User: Which surface of Ferrimonas glutathione S-transferase does this 63-residue minibinder cover?

Target: MILYTSDASPFARLVRILIQHLGLEVEERVVSPFEQDEELRQHNPLGKIPCLLTPLGALYDSALICRYLLAQVGTELDQEQQDWDRAQQAVLVDGLLDSAVALRMEQTREGEGTRSPFWSLRHQDTLHHGLMRLEGQPTALPSGNTLAAWRLLVLLEYLDFRHPKLAWRPLYPALERWWQSQRSPLTEATAPR

Starting binder: MSYDLDDLSEDALSAFVAWYYRAKRNGEFDEDVSLLSEEDFREALRRFYEEYPNGDYSPLYER

The predicted pose of the binder on its target:
């Protein structure tokens, strides 16, 4: 199998964590998120990473790739498909990741004079609202070597990487304590860069 | 200092929103920042500029 990825992509990182945890042999092909990659676009018409090439075809996006990999092993890691509260939390965390990426895109447009202050404010507001929701329910936070726990960790570390001025660590101490309990050699090996 | 959203740099906007949510956690605001009326938004910005008159936002990022 071949995974189209980059070191900065949070959605690709989630897939990479799962692949390494399962001990799967997957060739990683690094692509630039800002360049049109012809090979990637032949497999994914959305032109986005991650994209996983399997013997049966190309899979995208990260959520579908993770469902496919977990279905191959039939593991308890797939709590998001069997528990409505976990499924809703996954939707929330993925939506916050989408907002964090959209916010990054608005920030890259500041140098061009095309940044939308309205959408930048909206994305930051969504991020803070969602983080406050998670902060307020610390006993509902996911734990262990699970897709749900990795999904949240990937979000928080993406905020460290691209949005340090969002200041989630001083603002959300229960999330920071949760993060300390969930970091591992596996998550450190896939840290964004 | 401008009270117009369109005039805030991304750095100033991020500091303002972080300050706003710190204040909201402390019970000083009930509404999400994006739901404020124009008048309430300008007043929140005025309070933010009073707390950070020199544009040094480092206290927001410290524990």
């Amino acid at each position: 199998m071949i995974l189209y990825t980059s070191d900065a992509s949070p959605f690709a990182r989630l897939v990479r964590i799962l692949i390494q945890h399962l001990g799967l042999e997957v060739e990683e092909r690094v692509v630039s998120p800002f360049e049109q990659d012809e090979e990637l676009r032949q497999h994914n018409p959305l032109g986005k990473i991650p994209c996983l090439l399997t013997p049966l075809g190309a899979l995208y996006d990260s959520a579908l790739i993770c469902r496919y990999l977990l279905a191959q092993v039939g593991t308890e890691l797939d709590q998001e498909q069997q528990d409505w509260d976990r499924a809703q939390q996954a939707v929330l965390v993925d939506g916050l990741l989408d907002s964090a990426v959209a916010l990054r895109m608005e920030q890259t447009r500041e140098g061009e004079g095309t940044r939308s202050p309205f959408w930048s404010l909206r994305h930051q507001d969504t991020l803070h609202h969602g983080l406050m929701r998670l902060e307020g329910q610390p006993t509902a936070l996911p734990s262990g070597n699970t897709l749900a726990a990795w999904r949240l960790l990937v979000l928080l570390e993406y905020l460290d990487f691209r949005h340090p001025k969002l200041a989630w660590r001083p603002l959300y101490p229960a999330l920071e304590r949760w993060w300390q309990s969930q970091r591992s050699p596996l998550t450190e090996a896939t840290a964004p860069r | 200092m401008s009270y117009d959203l369109d005039d805030l740099s991304e750095d100033a906007l991020s500091a303002f929103v972080a300050w706003y949510y710190r204040a909201k956690r402390n019970g000083e605001f009930d509404e999400d920042v994006s739901l404020l009326s124009e008048e309430d938004f300008r007043e929140a910005l005025r309070r933010f500029y009073e707390e950070y008159p020199n544009g040094d936002y480092s206290p927001l990022y410290e524990r």

Model: It covers the helical face from Gln107 to Met132, including the Arg115 loop, and a neighboring patch from Lys165 to Glu176. All structures and outcomes here are model predictions, not measurements. Residues numbered above 100 are the target's, and the rest are the binder's. Each mutant is compared with the template, the best design so far.

User: Is the mutant with Leu13Ile, Ser14Thr and Asp32Gly predicted to bind more strongly?

Model: Yes, it appears to, and it becomes the template. In the first helix, Ile13 adds Pro117 to leucine's contacts with Ser120 and Leu121, while Thr14 preserves the hydrogen bond to Gln124. Loop residue 32 gives up a hydrogen bond to His129 but removes a negative charge near Asp125, plausibly easing repulsion.

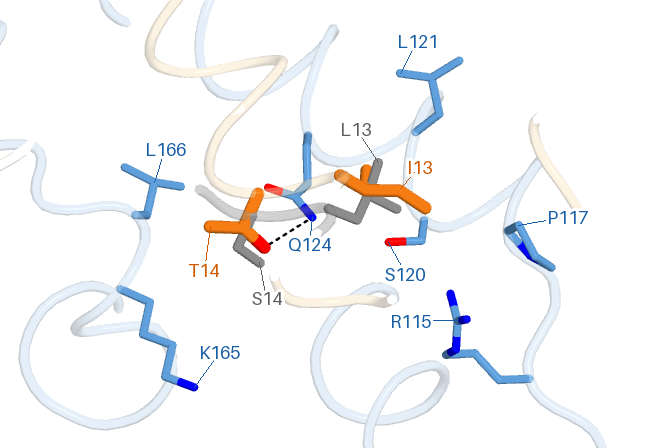
Leu13Ile and Ser14Thr near Pro117, Leu121 and Gln124, with old side chains gray, new ones orange and target residues blue. Only one of the repeated predictions is pictured each time, with dashes for its possible hydrogen bonds; some don't hold up in repeat predictions, and the text doesn't count them.

User: Do Ser9Gly, Glu10Val and Tyr21Ala make the association less stable?

Model: Yes, much less stable in the prediction. On the first helix, Val10 cannot reproduce glutamate's salt bridge to Arg115 or its hydrogen bonds to Gln107, Ser120 and Gln124. Ala21 loses tyrosine's hydrogen bond to Asp125 and contact with His129. Loop residue Ser9 only grazes Arg115, so probably matters less.

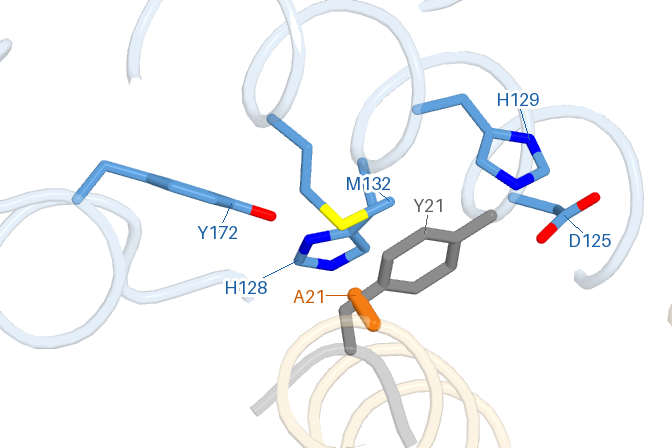
Tyr21Ala beside Asp125, His128, His129 and Met132.

User: Are Leu5Val, Val33Pro and Asp56Glu harmful or helpful?

Model: Helpful, by prediction, and all three loop replacements enter the template. Val5 keeps leucine's contacts with Pro117, Phe118 and Leu121. Pro33 settles against Leu121 and Asp125, where valine has no lasting contact, and Ser34 gains a hydrogen bond to Arg122, so proline may steady this loop. Position 56 stays off the interface.

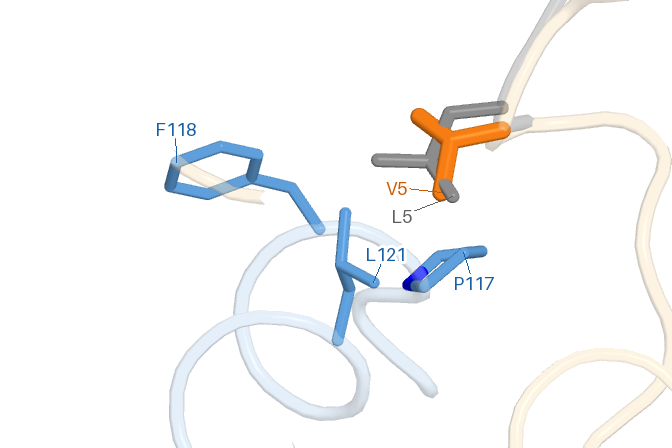
Leu5Val beside Pro117, Phe118 and Leu121.

User: How do Ser9Tyr and Thr14Ala affect affinity?

Model: Predicted affinity falls sharply. Without threonine's hydroxyl, Ala14 cannot hydrogen-bond to Gln124, and it hardly reaches Lys165. Tyr9 finds no stable partner, and neighboring Leu8 loses its backbone hydrogen bond to Arg115.

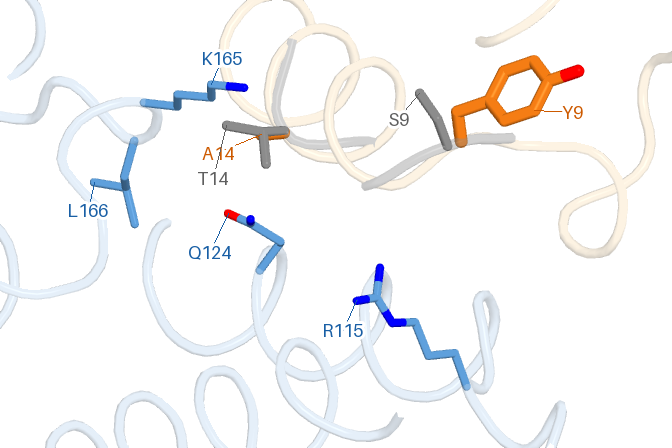
Thr14Ala and Ser9Tyr near Arg115, Gln124 and Lys165.

User: I can only afford mutants that improve binding. Does one with Asp11Leu, Val17Ile and Ser58Lys qualify?

Model: It doesn't; predicted binding drops steeply. In the first helix, uncharged Leu11 forfeits aspartate's salt bridge with Lys165, a likely cost, although Ile17 adds Leu121 to valine's contacts with Gln124 and His128. Loop residue 58 loses only a glancing contact with Ala167.

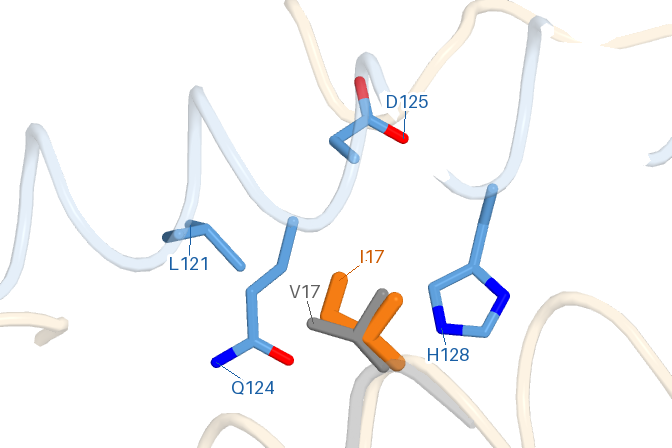
Val17Ile among Leu121, Gln124 and His128.

User: Is the Tyr21Asn and Leu60Ile mutant predicted to bind more strongly?

Model: No, it appears to bind far more weakly. Tyrosine spans Asp125, His128, His129 and Met132, hydrogen-bonding to both the side chain and backbone of Asp125. Asparagine is polar but seemingly too short, just brushing His128 and Met132. In the tail, Ile60 keeps Ala167 but loses Pro170.

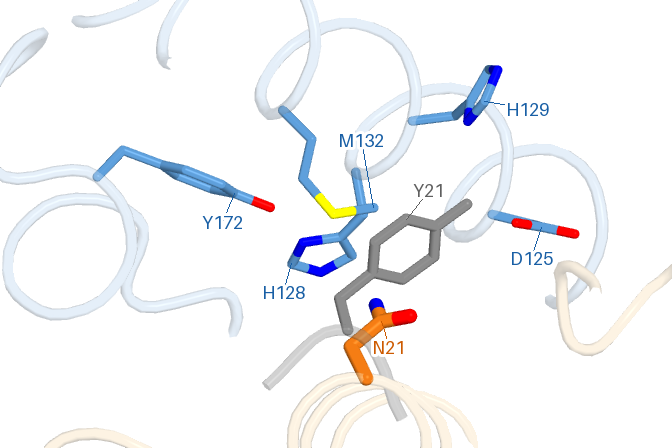
Tyr21Asn facing Asp125, His128 and Met132.

User: Do Glu10Leu, Pro33Thr and Leu60Met destabilize the association?

Model: Yes, the modelled association is far less stable. Leu10 rests against Gln107 but offers neither charge nor side-chain hydrogen bonds. Thr33 leaves Leu121 and Asp125, and Ser34 lets go of Arg122, perhaps because the loop loosens. Met60 keeps leucine's contacts.

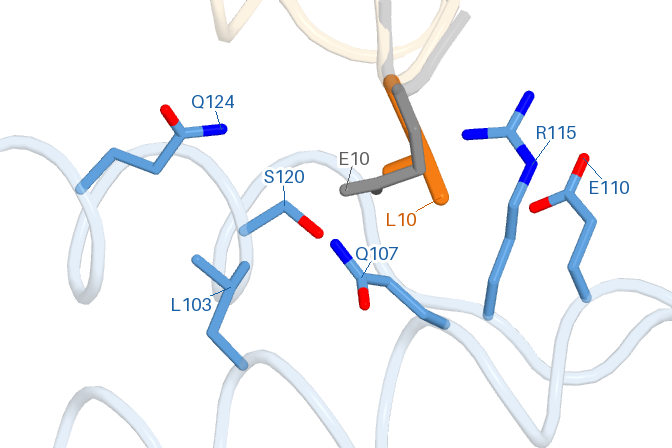
Glu10Leu near Gln107, Arg115 and Ser120.

User: Would Glu10Arg, Ser34Val and Leu35Phe help or harm?

Model: They are predicted to do considerable harm. Arg10 forms a salt bridge with Glu110, but gives up the one with Arg115 and the hydrogen bonds to Gln107 and Ser120. Val34 loses all of serine's contacts, including hydrogen bonds to Arg122 and Asp125. Next along the loop, Phe35 reaches Leu121, apparently too little to compensate.

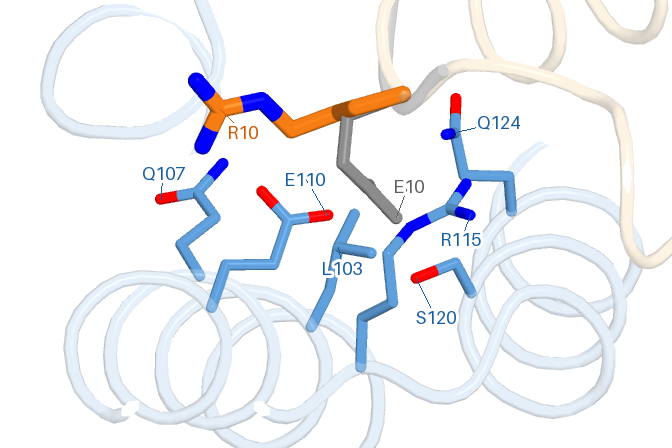
Glu10Arg near Gln107, Glu110 and Arg115.

User: What do Ile13Leu, Thr14Ala and Ala44Ser do to affinity?

Model: Computed affinity decreases greatly. Returning to leucine drops the Pro117 contact, suggesting that isoleucine's branching fits better, and Ala14 again lacks the bond to Gln124. Position 44, in the second helix, has no lasting target contact either way.

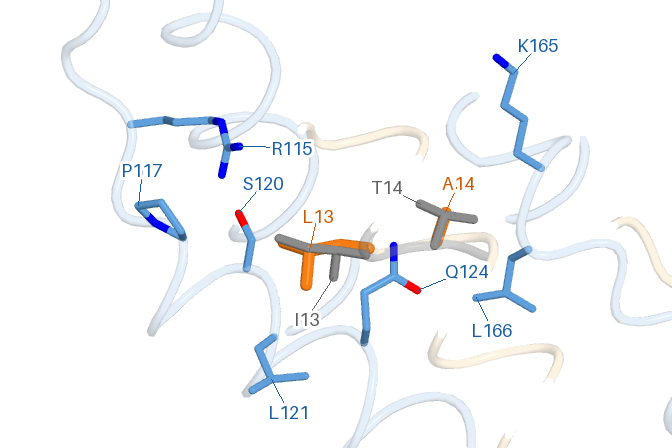
Ile13Leu and Thr14Ala near Pro117, Gln124 and Lys165.

User: Does the mutant with Glu10Thr, Thr14Lys and Ser34Asp earn a place in my budget?

Model: No, predicted binding goes down a long way. Thr10 hydrogen-bonds to Glu110 but loses the Arg115 salt bridge. Lys14 reaches Gln107 and His163, yet places a positive charge by Lys165. Asp34 trades serine's hydrogen bonds for a salt bridge with Arg122, while sitting near the like-charged Asp125. New polar contacts need not repay those they displace.

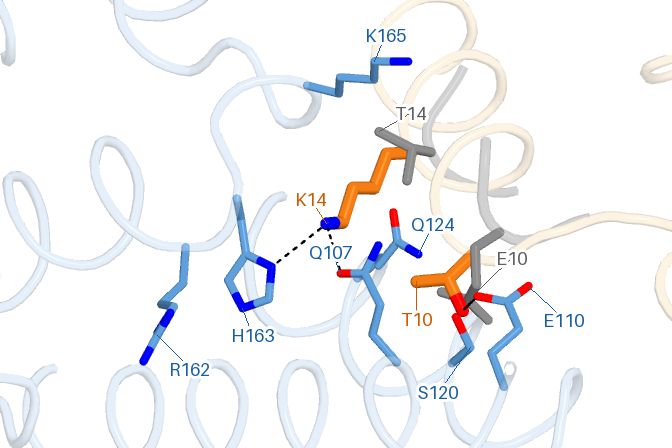
Glu10Thr and Thr14Lys near Gln107, Glu110, His163 and Lys165.

User: Is stronger binding expected with Val17Asp, Tyr21Ser and Pro59Val?

Model: No, binding is expected to be far weaker, and no reliable placement emerges, so the new contacts are unknown. Plausibly, aspartate is costly to bury where valine meets Gln124 and His128, and serine cannot span tyrosine's site. The tail also loses the proline that lies against Ala167, Pro170 and Leu171.

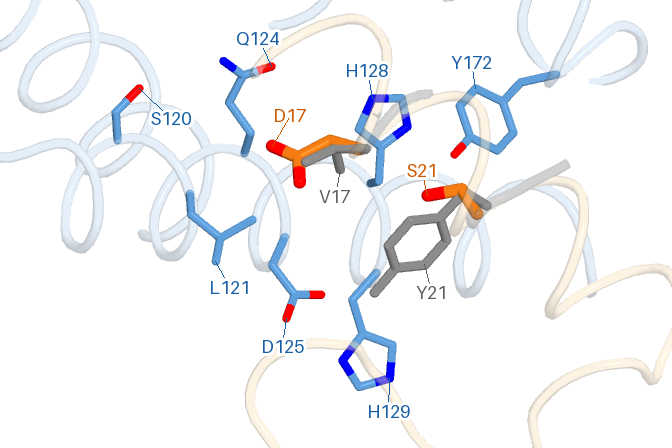
Tyr21Ser and Val17Asp, laid onto the template's pose, near Gln124, Asp125 and His128.

User: Do Arg25Gln and Leu60Glu make the complex less stable?

Model: No, it is predicted to become more stable, and this mutant is the new template. Gln25, in the first helix, keeps arginine's hydrogen bond to the Leu171 backbone and packs against Met132 instead of Leu171. Glu60 largely withdraws from Ala167 and Pro170, but Arg22 gains a hydrogen bond to the Pro170 backbone, and Tyr61 meets Arg169 and Pro170. The benefit may come from this rearrangement, though neither replacement can be credited alone.

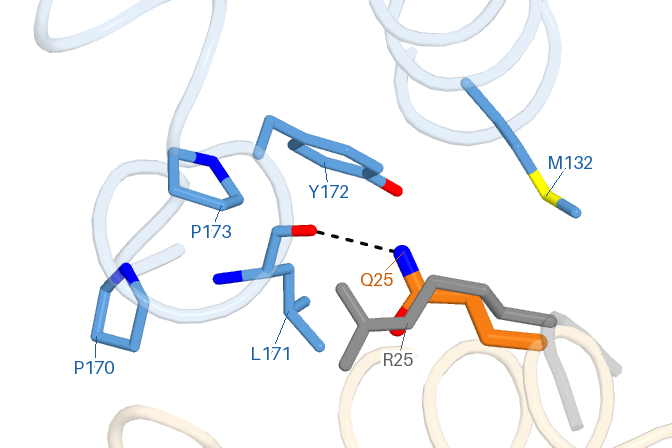
Arg25Gln beside Met132, Pro170 and Leu171.

User: Are Asp4Ser, Thr14Ala and Leu35Phe helpful or harmful?

Model: Harmful, according to the prediction. Ala14 still touches Lys165 but loses the Gln124 hydrogen bond. Phe35 leans on Arg122, which leucine only skims, while nearby Pro33 loses Leu121 and Asp125. Loop position 4 has no steady partner before or after.

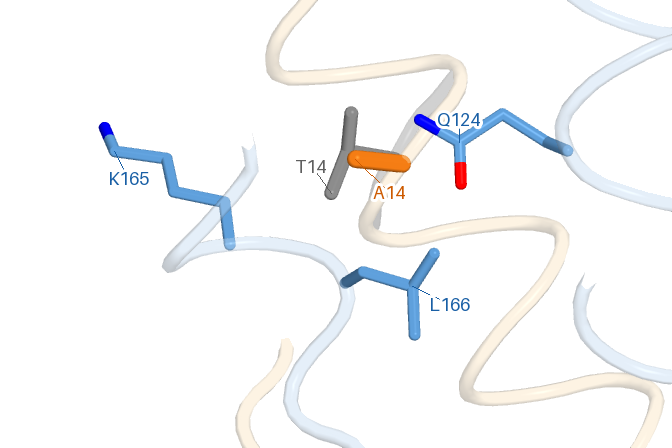
Thr14Ala near Gln124 and Lys165.

User: How does affinity respond to Glu10Ile, Ile13Leu and Phe41Trp?

Model: Modelled affinity decreases markedly. Ile10 retains only packing against Gln107, again suggesting that bulk cannot replace the carboxylate, and Leu13 loses Pro117. In the second helix, Trp41 touches Leu121 as phenylalanine does, gaining no partner from its larger ring.

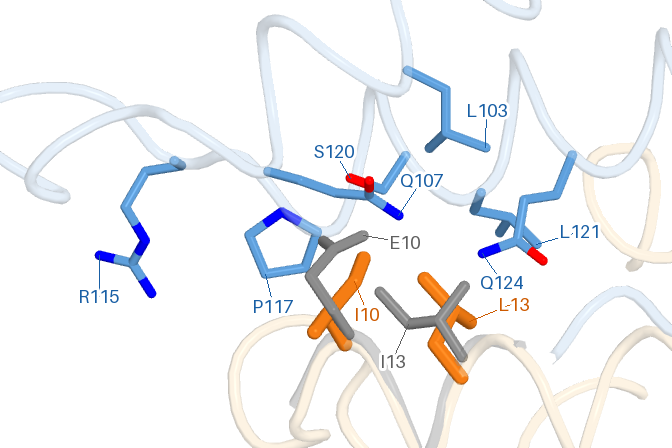
Glu10Ile and Ile13Leu near Gln107, Arg115 and Pro117.

User: Do Asp11Glu, Gly32Pro and Ser34Ala qualify as an improvement worth paying for?

Model: They don't; predicted binding goes down. Glu11 keeps the charge but loses the Lys165 salt bridge, so length seems to matter too. Pro32 gains contact with His129, but Ala34, lacking a hydroxyl, keeps only a backbone hydrogen bond to Asp125.

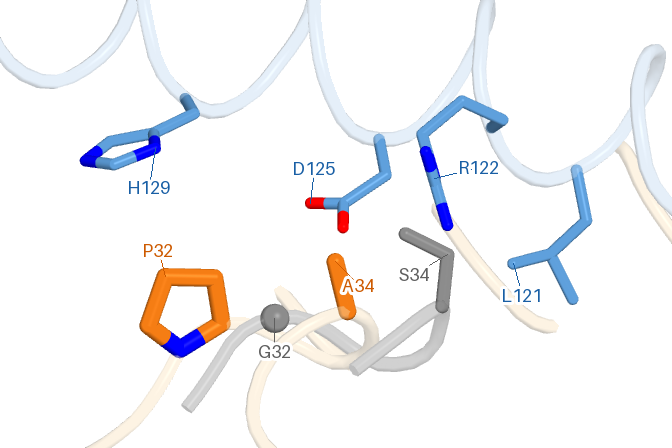
Ser34Ala and Gly32Pro near Arg122, Asp125 and His129.

User: Is the mutant with Tyr21His, Pro33Glu and Pro59Ala predicted to bind more tightly?

Model: No, it appears to bind much more weakly. His21 keeps a hydrogen bond to Asp125 and touches His128 and His129, but the smaller ring misses Met132 and the Asp125 backbone. Glu33 loses proline's contacts, Ser34 releases Arg122, and Ala59 loses Ala167.

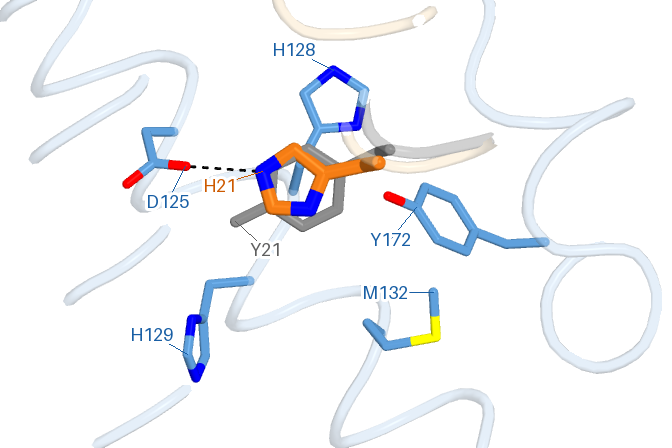
Tyr21His beside Asp125, His128, His129 and Met132.

User: Which design comes out best overall?

Model: The one carrying Leu5Val, Leu13Ile, Ser14Thr, Arg25Gln, Asp32Gly, Val33Pro, Asp56Glu and Leu60Glu. It is predicted to bind far better than the start, with a confidently modelled interface.

Final binder: MSYDVDDLSEDAITAFVAWYYRAKQNGEFDEGPSLLSEEDFREALRRFYEEYPNGEYSPEYER

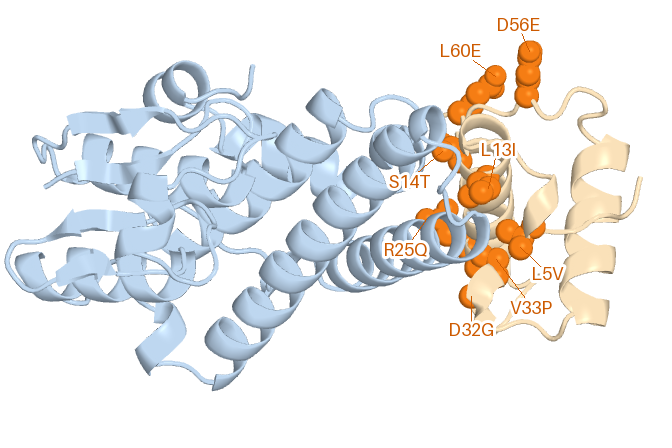
The final complex, with the target pale blue, the binder pale orange and side chains that differ from the start as orange spheres.

User: What does this target want from a binder?

Model: Every mutant combines replacements, so individual preferences are inferences. Along the first helix, the predictions favor glutamate at 10 for Arg115, Gln107 and Ser120, aspartate at 11 for Lys165, and a small hydroxyl side chain at 14 for Gln124. They favor valine at 17 and tyrosine at 21, whose ring covers His128, His129 and Met132 while its hydroxyl reaches Asp125.

Around the target's Pro117 and Leu121, they favor nonpolar packing from Val5, Ile13, Phe16, Pro33 and Phe41, with Ser34 bridging Arg122 and Asp125. At the patch around Pro170 and Leu171, they favor hydrogen bonds from Arg22 and Gln25 to the target's backbone, supported by Pro59 and Tyr61.

They argue against removing the acid at 10, changing Asp11, shrinking Tyr21, losing the hydroxyl at 14 or 34, replacing Pro33, or placing negative charge beside the target's Asp125.